Student: The target is a helix-turn-helix transcriptional regulator from Eubacteriales.

Target sequence: MALKDRIKEERVKLNLNQVELAKIFNVTKQTVSNWESGNRIPDTLMLTKLADFFNISVDSLLGRPSLDRKDSNDKFIDELDSPDDIKELIKVFMSLDEESKEKMLKIAQVFIDEEKQNK

Starting binder: SENISKKDRREFLRSLAFALKSLKEISKEKDKEVKNIMSRVLLTRWKNVIKKLKEKGLRILEKIGKEIYKIFEIILEKIMKQ

Here is the predicted structure of the unmutated complex.
């Protein structure tokens, strides 16, 4: 699939219209329309921002096949599995209000306990 | 006993980490309309995570995911009042 089609697909997947996507990136609706029609190609910095926002790789956004999904040990995924990464997630949670922090800490503790048991 | 593979736990934690980063970015956003759009995107993404867990039969993670969704709604509502 071409980049124009990938951008549209990812936008629709998130239930966004072109105006809403444009507001997120501080561009005009016409700019998003031009991206999705293929009349204009986002520059490298914008491609990175779009990929990050859609939570996909730049290659996936460009329509390149990801053939390594089954045996892919994405460095990012491996980094999230460490006990230190879970502690960093809890630190982000601690910046939230007290009621929400308590609930999220209970959930995070379940994940920490499962990891320590490592059954 | 073991209901959750290392791969499925890792994928869930990655999704959770991304959602938490999104919450932090939403709290920093000063444009109220953009905050609302980003909040809706976060909830849509997390709902899709829950749907995928249900389709995979990962009942424990699905239950946890639903509780997290409720917490995200509460947090986002408080962020929008700022």
């Amino acid at each position: 699939m071409a980049l124009k089609d990938r951008i549209k697909e990812e936008r629709v997947k998130l239930n966004l219209n072109q105006v809403e996507l444009a507001k997120i990136f501080n561009v005009t609706k016409q700019t998003v329309s031009n991206w999705e029609s293929g009349n204009r190609i986002p520059d490298t910095l914008m491609l990175t921002k779009l990929a990050d926002f859609f939570n996909i790789s730049v290659d996936s956004l460009l329509g390149r096949p990801s053939l390594d999904r089954k045996d892919s040990n994405d460095k990012f995924i491996d980094e999230l599995d460490s006990p230190d990464d879970i502690k960093e997630l809890i630190k982000v949670f601690m910046s939230l209000d007290e009621e929400s922090k308590e609930k999220m800490l209970k959930i995070a503790q379940v994940f920490i306990d499962e990891e320590k048991q490592n059954k | 006993s073991e209901n959750i593979s290392k791969k499925d736990r890792r994928e869930f934690l990655r999704s959770l980490a991304f959602a938490l980063k999104s919450l932090k970015e939403i709290s920093k956003e000063k444009d109220k309309e953009v905050k609302n759009i980003m909040s809706r995107v976060l909830l849509t993404r997390w709902k899709n995570v829950i749907k995928k867990l249900k389709e995979k039969g990962l009942r424990i993670l699905e239950k946890i995911g639903k509780e997290i969704y409720k917490i995200f709604e509460i947090i986002l509502e408080k962020i929008m009042k700022q």

All structures and outcomes here are computed predictions, and none has been measured.

Does changing the binder's E to R at position 2 and K to V at position 6 gain or lose affinity?

Tutor: Neither; predicted affinity is conserved. Loop position 2 makes no steady target contact with either residue, and K6 in helix 1 only grazes target D81, so valine gives up little. Only improvements carry forward, so the start remains the best design so far.

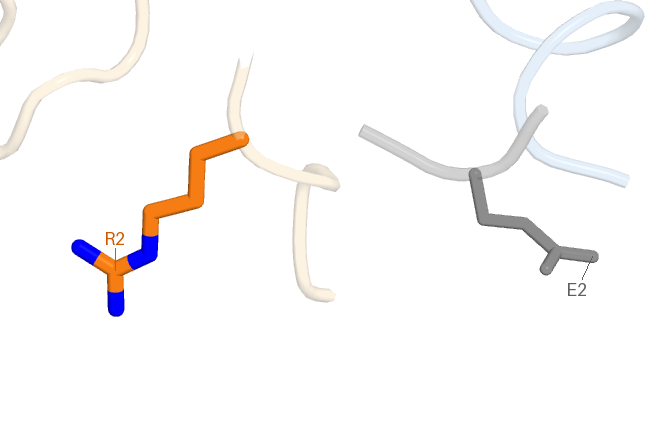
E to R at position 2, old binder overlaid on the new pose, with old side chains gray, new ones orange and target residues blue, though none is near enough to draw here. These views use one predicted model apiece and draw its polar contacts as dashes; the text goes by what most predictions agree on, which may be fewer bonds.

Student: With R to F at position 9 and R to N at position 45, would binding suffer?

Tutor: Yes, predicted binding suffers. R9 in helix 1 rests against target E115, a contact phenylalanine drops. R45 in helix 2 packs against target L14 and hydrogen-bonds to the target's F53 backbone, while the shorter asparagine only brushes L14. Packing on target L80 and F111 also thins.

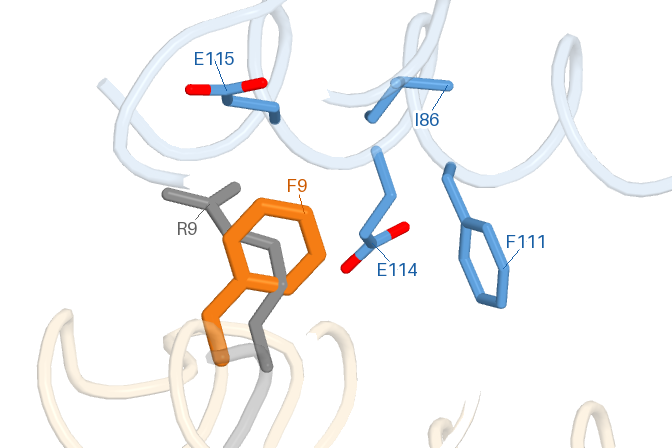
R to F at position 9, with target F111, E114 and E115.

Student: Are T to M at position 44 and R to T at position 45 likely to reinforce the interaction?

Tutor: No, they likely undermine it. In helix 2, M44 keeps threonine's contact with target L14 and adds N15, and new packing appears on target V92 and F93. But T45 loses the backbone hydrogen bond, which may outweigh those gains.

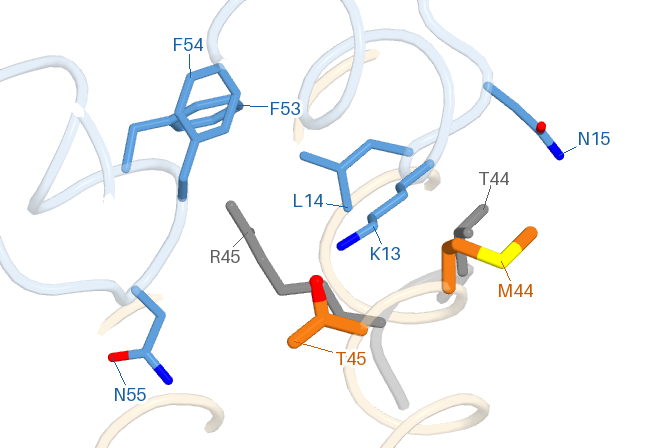
T to M at position 44 and R to T at position 45, with target L14, N15 and F53.

Student: How does affinity respond to R to N at position 9 and I to L at position 64?

Tutor: It is predicted to fall. N9 loses target E115, and L64 in helix 3 loses isoleucine's packing on target F111. The binder shifts, and its R10 salt bridge to target D81 breaks. Either change could be responsible.

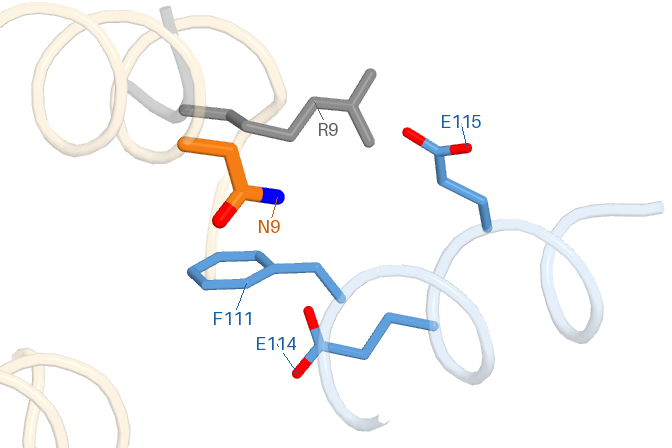
R to N at position 9, with target F111, E114 and E115.

Student: Would R to Y at position 9 and F to Y at position 18 hurt binding?

Tutor: Yes, badly, in the prediction. Y18 in helix 1 lies against target N55 as phenylalanine does, but Y9 misses target E115, and packing on target D81 and F111 thins. Arginine's length and positive charge may suit that acidic neighbor, though the contacts don't explain so large a drop.

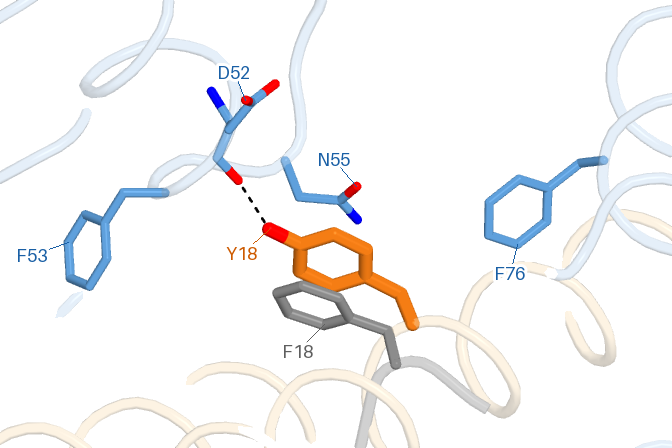
F to Y at position 18, with target D52, F53 and N55.

Student: Might R to Q at position 40 and I to K at position 71 strengthen the interaction?

Tutor: No, it is predicted to be far weaker, with no reliable placement of the binder. R40 in helix 2 normally pairs with target E20 and hydrogen-bonds to the target's N15 backbone, while I71 in helix 3 packs against target K103 and I107. Glutamine cannot form a salt bridge, and lysine might repel K103.

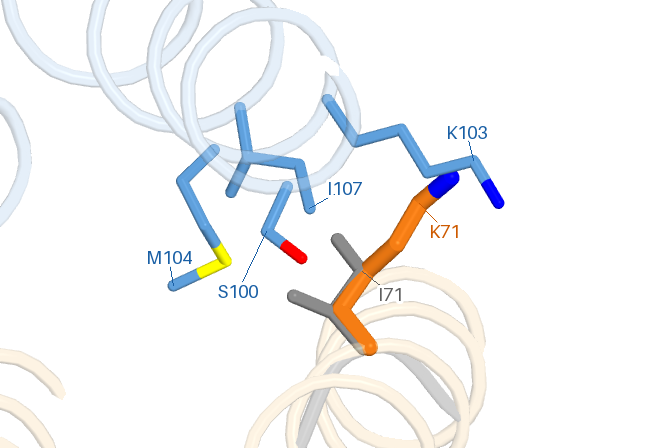
I to K at position 71, laid onto the earlier pose, with target K103, M104 and I107.

Student: Is affinity gained or lost with R to F at position 14 and R to T at position 45?

Tutor: The prediction is a loss. R14 in helix 1 lies along target F76, I77 and L80, whereas phenylalanine meets F76 and N55 in a shifted pose. T45 again lacks the backbone hydrogen bond, so the two effects cannot be separated.

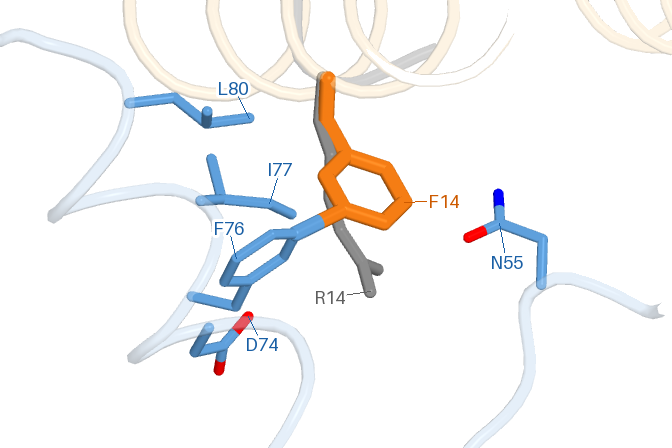
R to F at position 14, with target N55, F76, I77 and L80.

Student: Would binding suffer from L to M at position 13 and V to L at position 41?

Tutor: Yes, predicted binding suffers greatly, and no trustworthy pose emerges. L13 in helix 1 normally touches target I86 and F111, and V41 in helix 2 nestles among target L14, L16 and F53. Both replacements are hydrophobic, so shape may be the issue, with leucine perhaps too large.

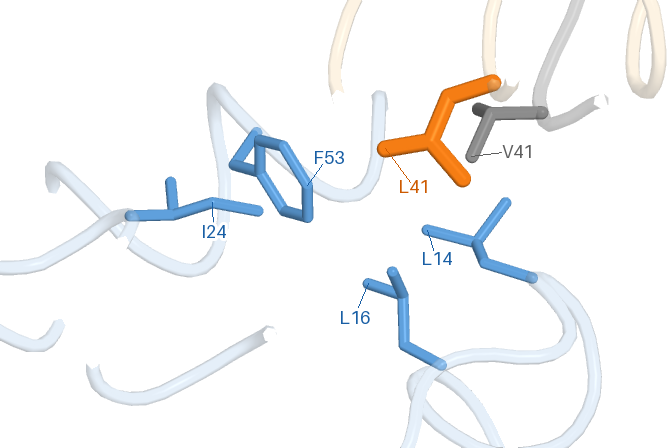
V to L at position 41, with target L14, L16 and F53.

Student: Are R to Q at position 40 and N to Q at position 48 likely to reinforce binding?

Tutor: No, they likely undermine it severely, again leaving the pose uncertain. N48 in helix 2 only skims target K13. Both variants with Q40 fare this way, which suggests the salt bridge to target E20 matters.

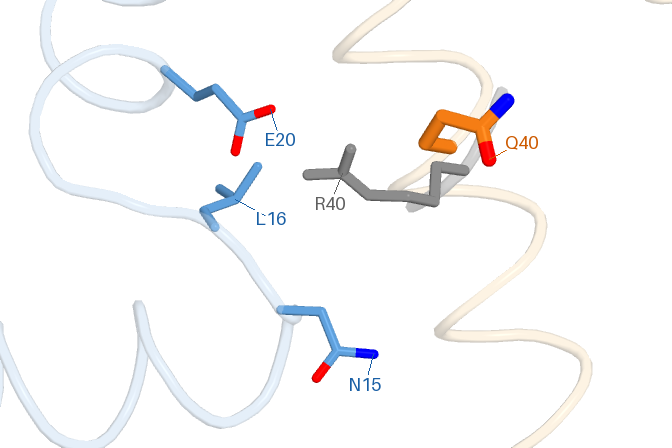
R to Q at position 40, with target N15, L16 and E20.

Student: What do V to A at position 41 and I to E at position 60 do to affinity?

Tutor: Predicted affinity rises, making this the best design so far, and both changes carry forward. A41 keeps only target F53 from valine's contacts, while position 60 in helix 3 has no steady contact either way. Binder N48 gains a hydrogen bond to the target's K13 backbone, although some packing on target L80 and D81 goes. A smaller residue may let helix 2 settle better, but E60 could also contribute.

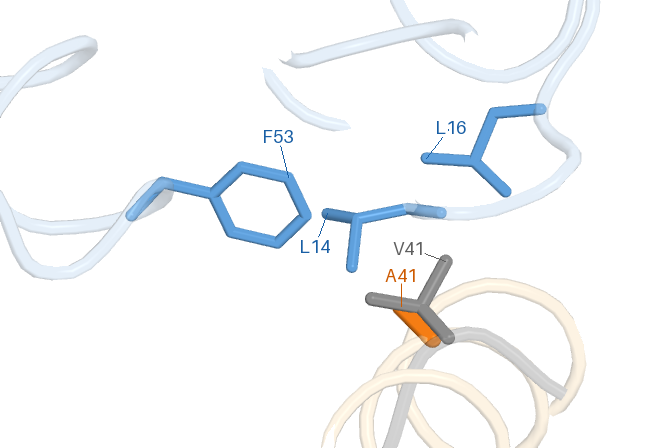
V to A at position 41, with target L14, L16 and F53.

Student: If E to K at position 33 and R to M at position 45 were made, would binding suffer?

Tutor: Yes, it is expected to. E33 in helix 2 forms a salt bridge with target K23, and lysine puts like charges together. M45 still packs on target L14 but cannot make arginine's backbone hydrogen bonds, now to target F53 and F54. The pose shifts too.

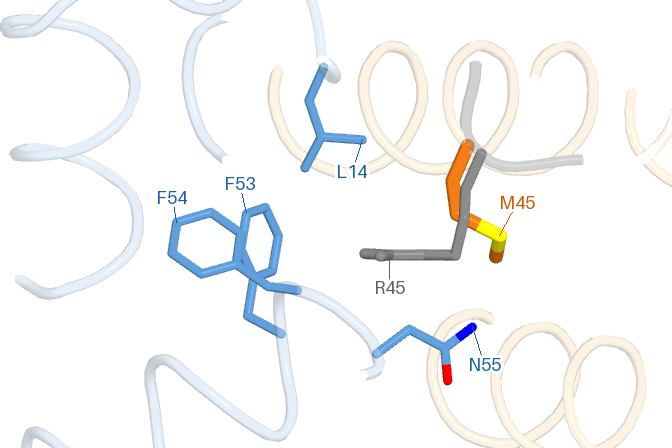
R to M at position 45, with target L14, F53 and F54.

Student: Is the interaction reinforced by F to L at position 18 and I to V at position 74?

Tutor: No, it is likely left as is. L18 keeps target N55 but gives up the ring's contact with target F53. In helix 3, I74 has no steady partner, and valine merely grazes target D97 and S100. Neither original side chain seems essential.

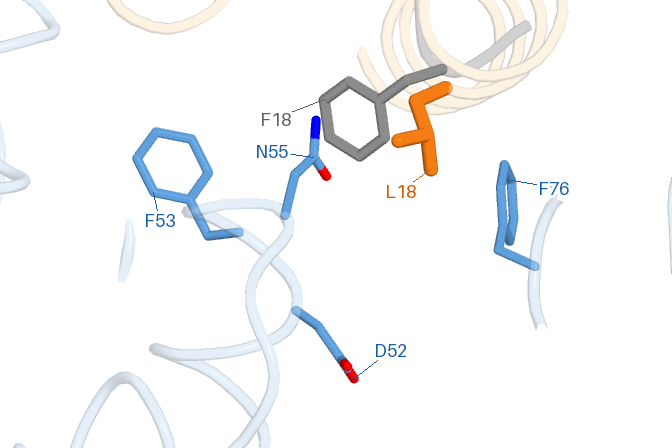
F to L at position 18, with target F53 and N55.

Student: Do F to M at position 18 and R to Y at position 40 raise or lower affinity?

Tutor: They lower predicted affinity sharply. M18 keeps target N55 and trades F53 for N73. Y40 packs against target N15 and L16 but loses the salt bridge to E20. Since position 18 tolerates leucine, the missing charge is the likelier cause.

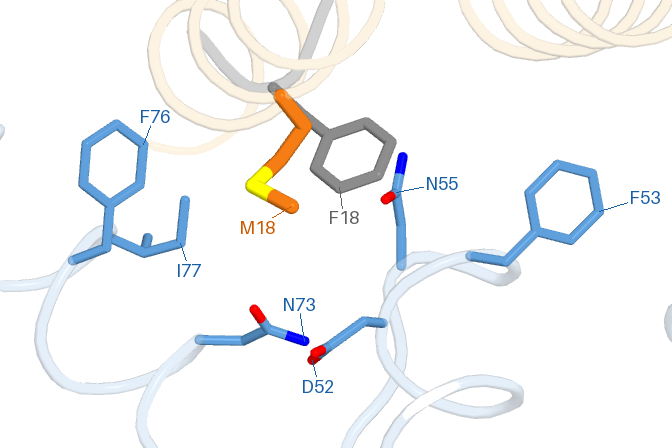
F to M at position 18, with target F53, N55 and N73.

Student: Would R to K at position 10 and T to V at position 44 harm binding?

Tutor: No, predicted binding holds steady. R10 in helix 1 now packs on target I77 and pairs with D78, while lysine only brushes I77. V44, similar in shape to threonine, keeps target L14 and adds N15. That salt bridge may be dispensable, or the effects may cancel.

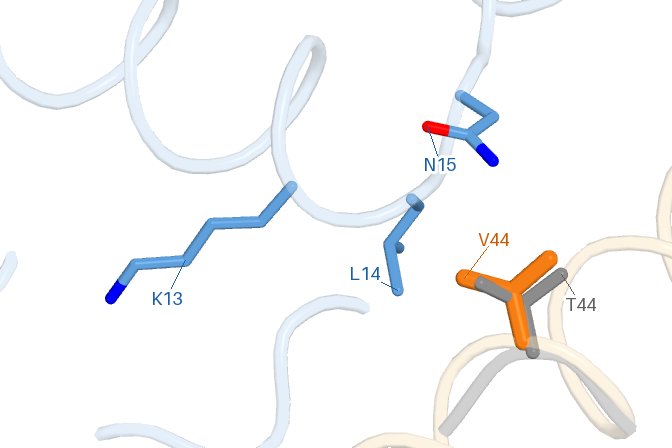
T to V at position 44, with target L14 and N15.

Student: Is I to M at both positions 64 and 71 likely to strengthen the interaction?

Tutor: No, it likely stays about the same. M64 loses a faint contact with target I107, and M71 keeps target M104 while releasing K103. This face of helix 3 seems to accept some variation in hydrophobic shape.

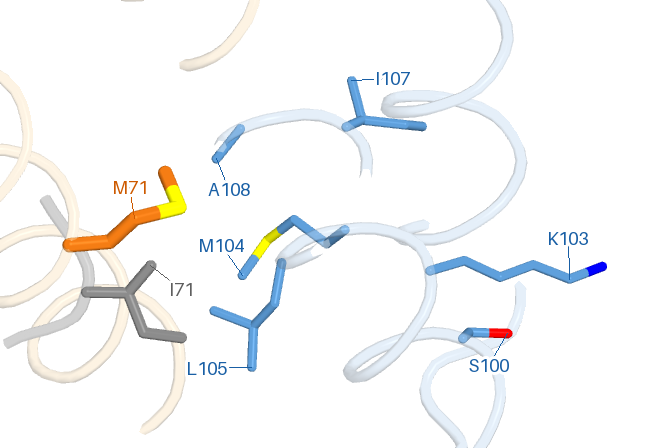
I to M at position 71, with target K103, M104 and I107.

Student: Does affinity gain or lose from A to I at position 41 and I to L at position 75?

Tutor: It loses heavily in the prediction, with no dependable pose. A41 normally sits against target F53, and I75 in helix 3 against target L96. Isoleucine at 41 echoes the leucine result and suggests crowding, though L75 may share the blame.

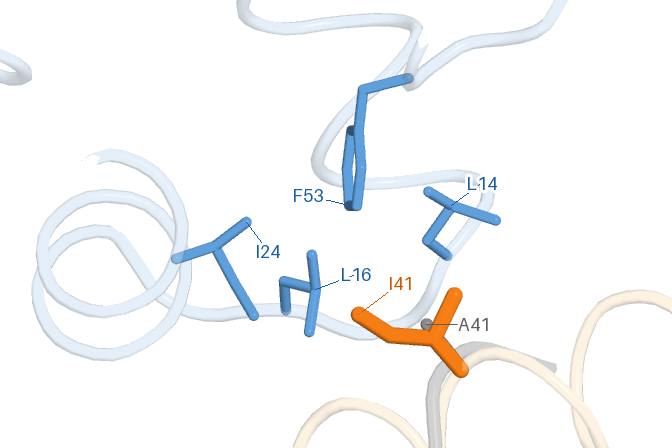
A to I at position 41, with target L14, L16 and F53.

Student: Would binding suffer with L to M at position 13 and R to M at position 45?

Tutor: Yes, modelled binding weakens. The pose shifts, and M13 meets target I77 in place of leucine's partner, F111. M45 again keeps target L14 without the backbone hydrogen bonds, a loss shared by every replacement of R45.

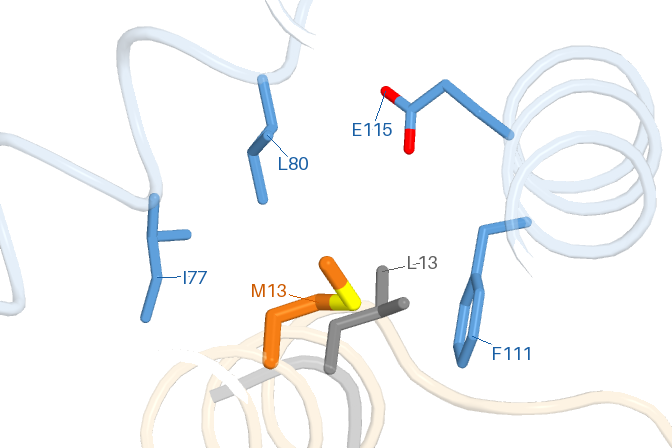
L to M at position 13, with target I77 and F111.

Student: Are L to M at position 13 and F to H at position 18 likely to reinforce the interaction?

Tutor: Yes, they likely do, and both carry into the new best design so far. M13 here retains leucine's packing on target F111. H18 keeps target N55, lets go of F53 and hydrogen-bonds to the target's D52 backbone, which phenylalanine's ring cannot do. That bond plausibly explains the gain, though neither change is tested alone.

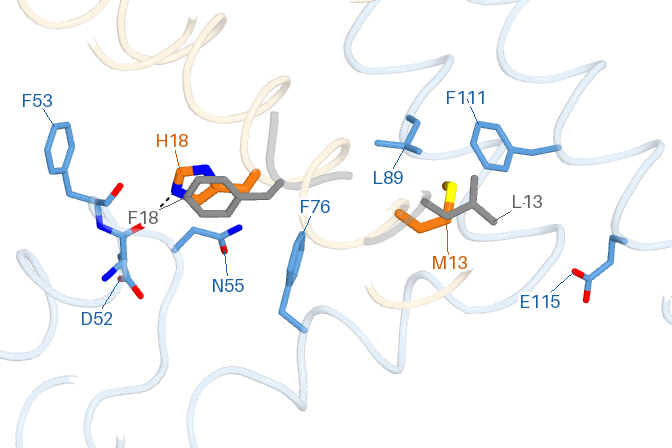
F to H at position 18 and L to M at position 13, with target D52, N55 and F111.

Student: Is affinity gained or lost with M to V at position 13 and H to S at position 18?

Tutor: Predicted affinity is lost. V13 still touches target F111, and S18 packs against and hydrogen-bonds to target N55, but the bond to D52's backbone is gone. Serine may be too short to reach it, and the smaller valine may pack less fully.

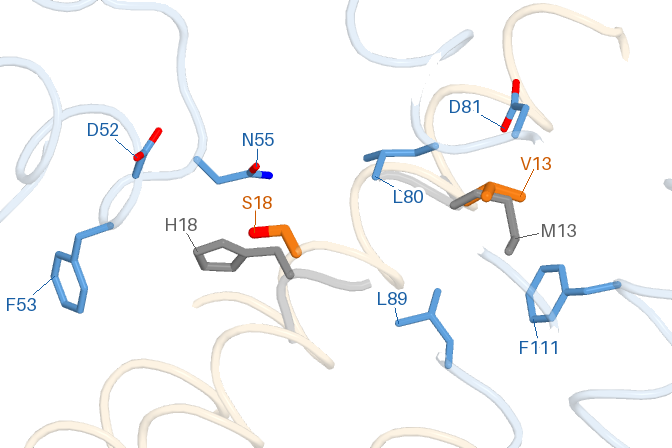
M to V at position 13 and H to S at position 18, with target D52, N55 and F111.

Student: Which design is best overall, and what does this target want?

Tutor: The best carries M13, H18, A41 and E60, and is predicted to bind far better than the start, with a confidently modelled interface.

Final binder: SENISKKDRREFMRSLAHALKSLKEISKEKDKEVKNIMSRALLTRWKNVIKKLKEKGLRELEKIGKEIYKIFEIILEKIMKQ

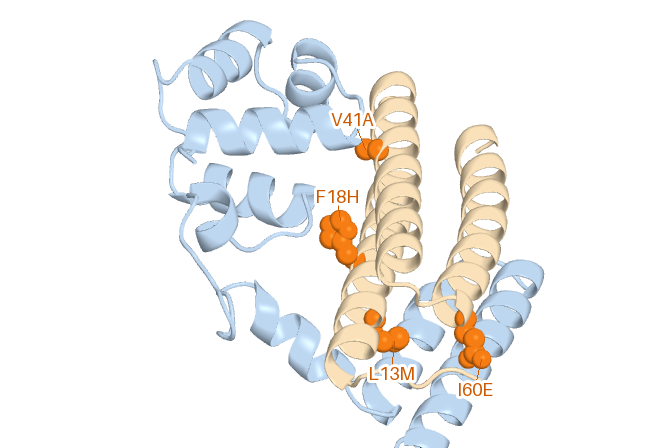
The whole final complex, target pale blue and binder pale orange, with side chains that differ from the start as orange spheres.

The predictions favor hydrophobic side chains on helices 1 and 3: binder F12, M13 and L61 against target F111, L20 and I75 against target F93, and I68 and I71 against target I107. On helix 2, they favor a small residue at 41 against target F53, flanked by polar anchors: R40 for target E20, E33 for target K23, and R45 and N48 for the target backbone. At 18, they favor histidine reaching the target's D52 backbone.

Because the changes come in pairs, individual roles remain inferences. Still, the predictions argue against replacing R9, R40 or R45, putting leucine or isoleucine at 41, or placing lysine at 33 or 71, near the target's own lysines.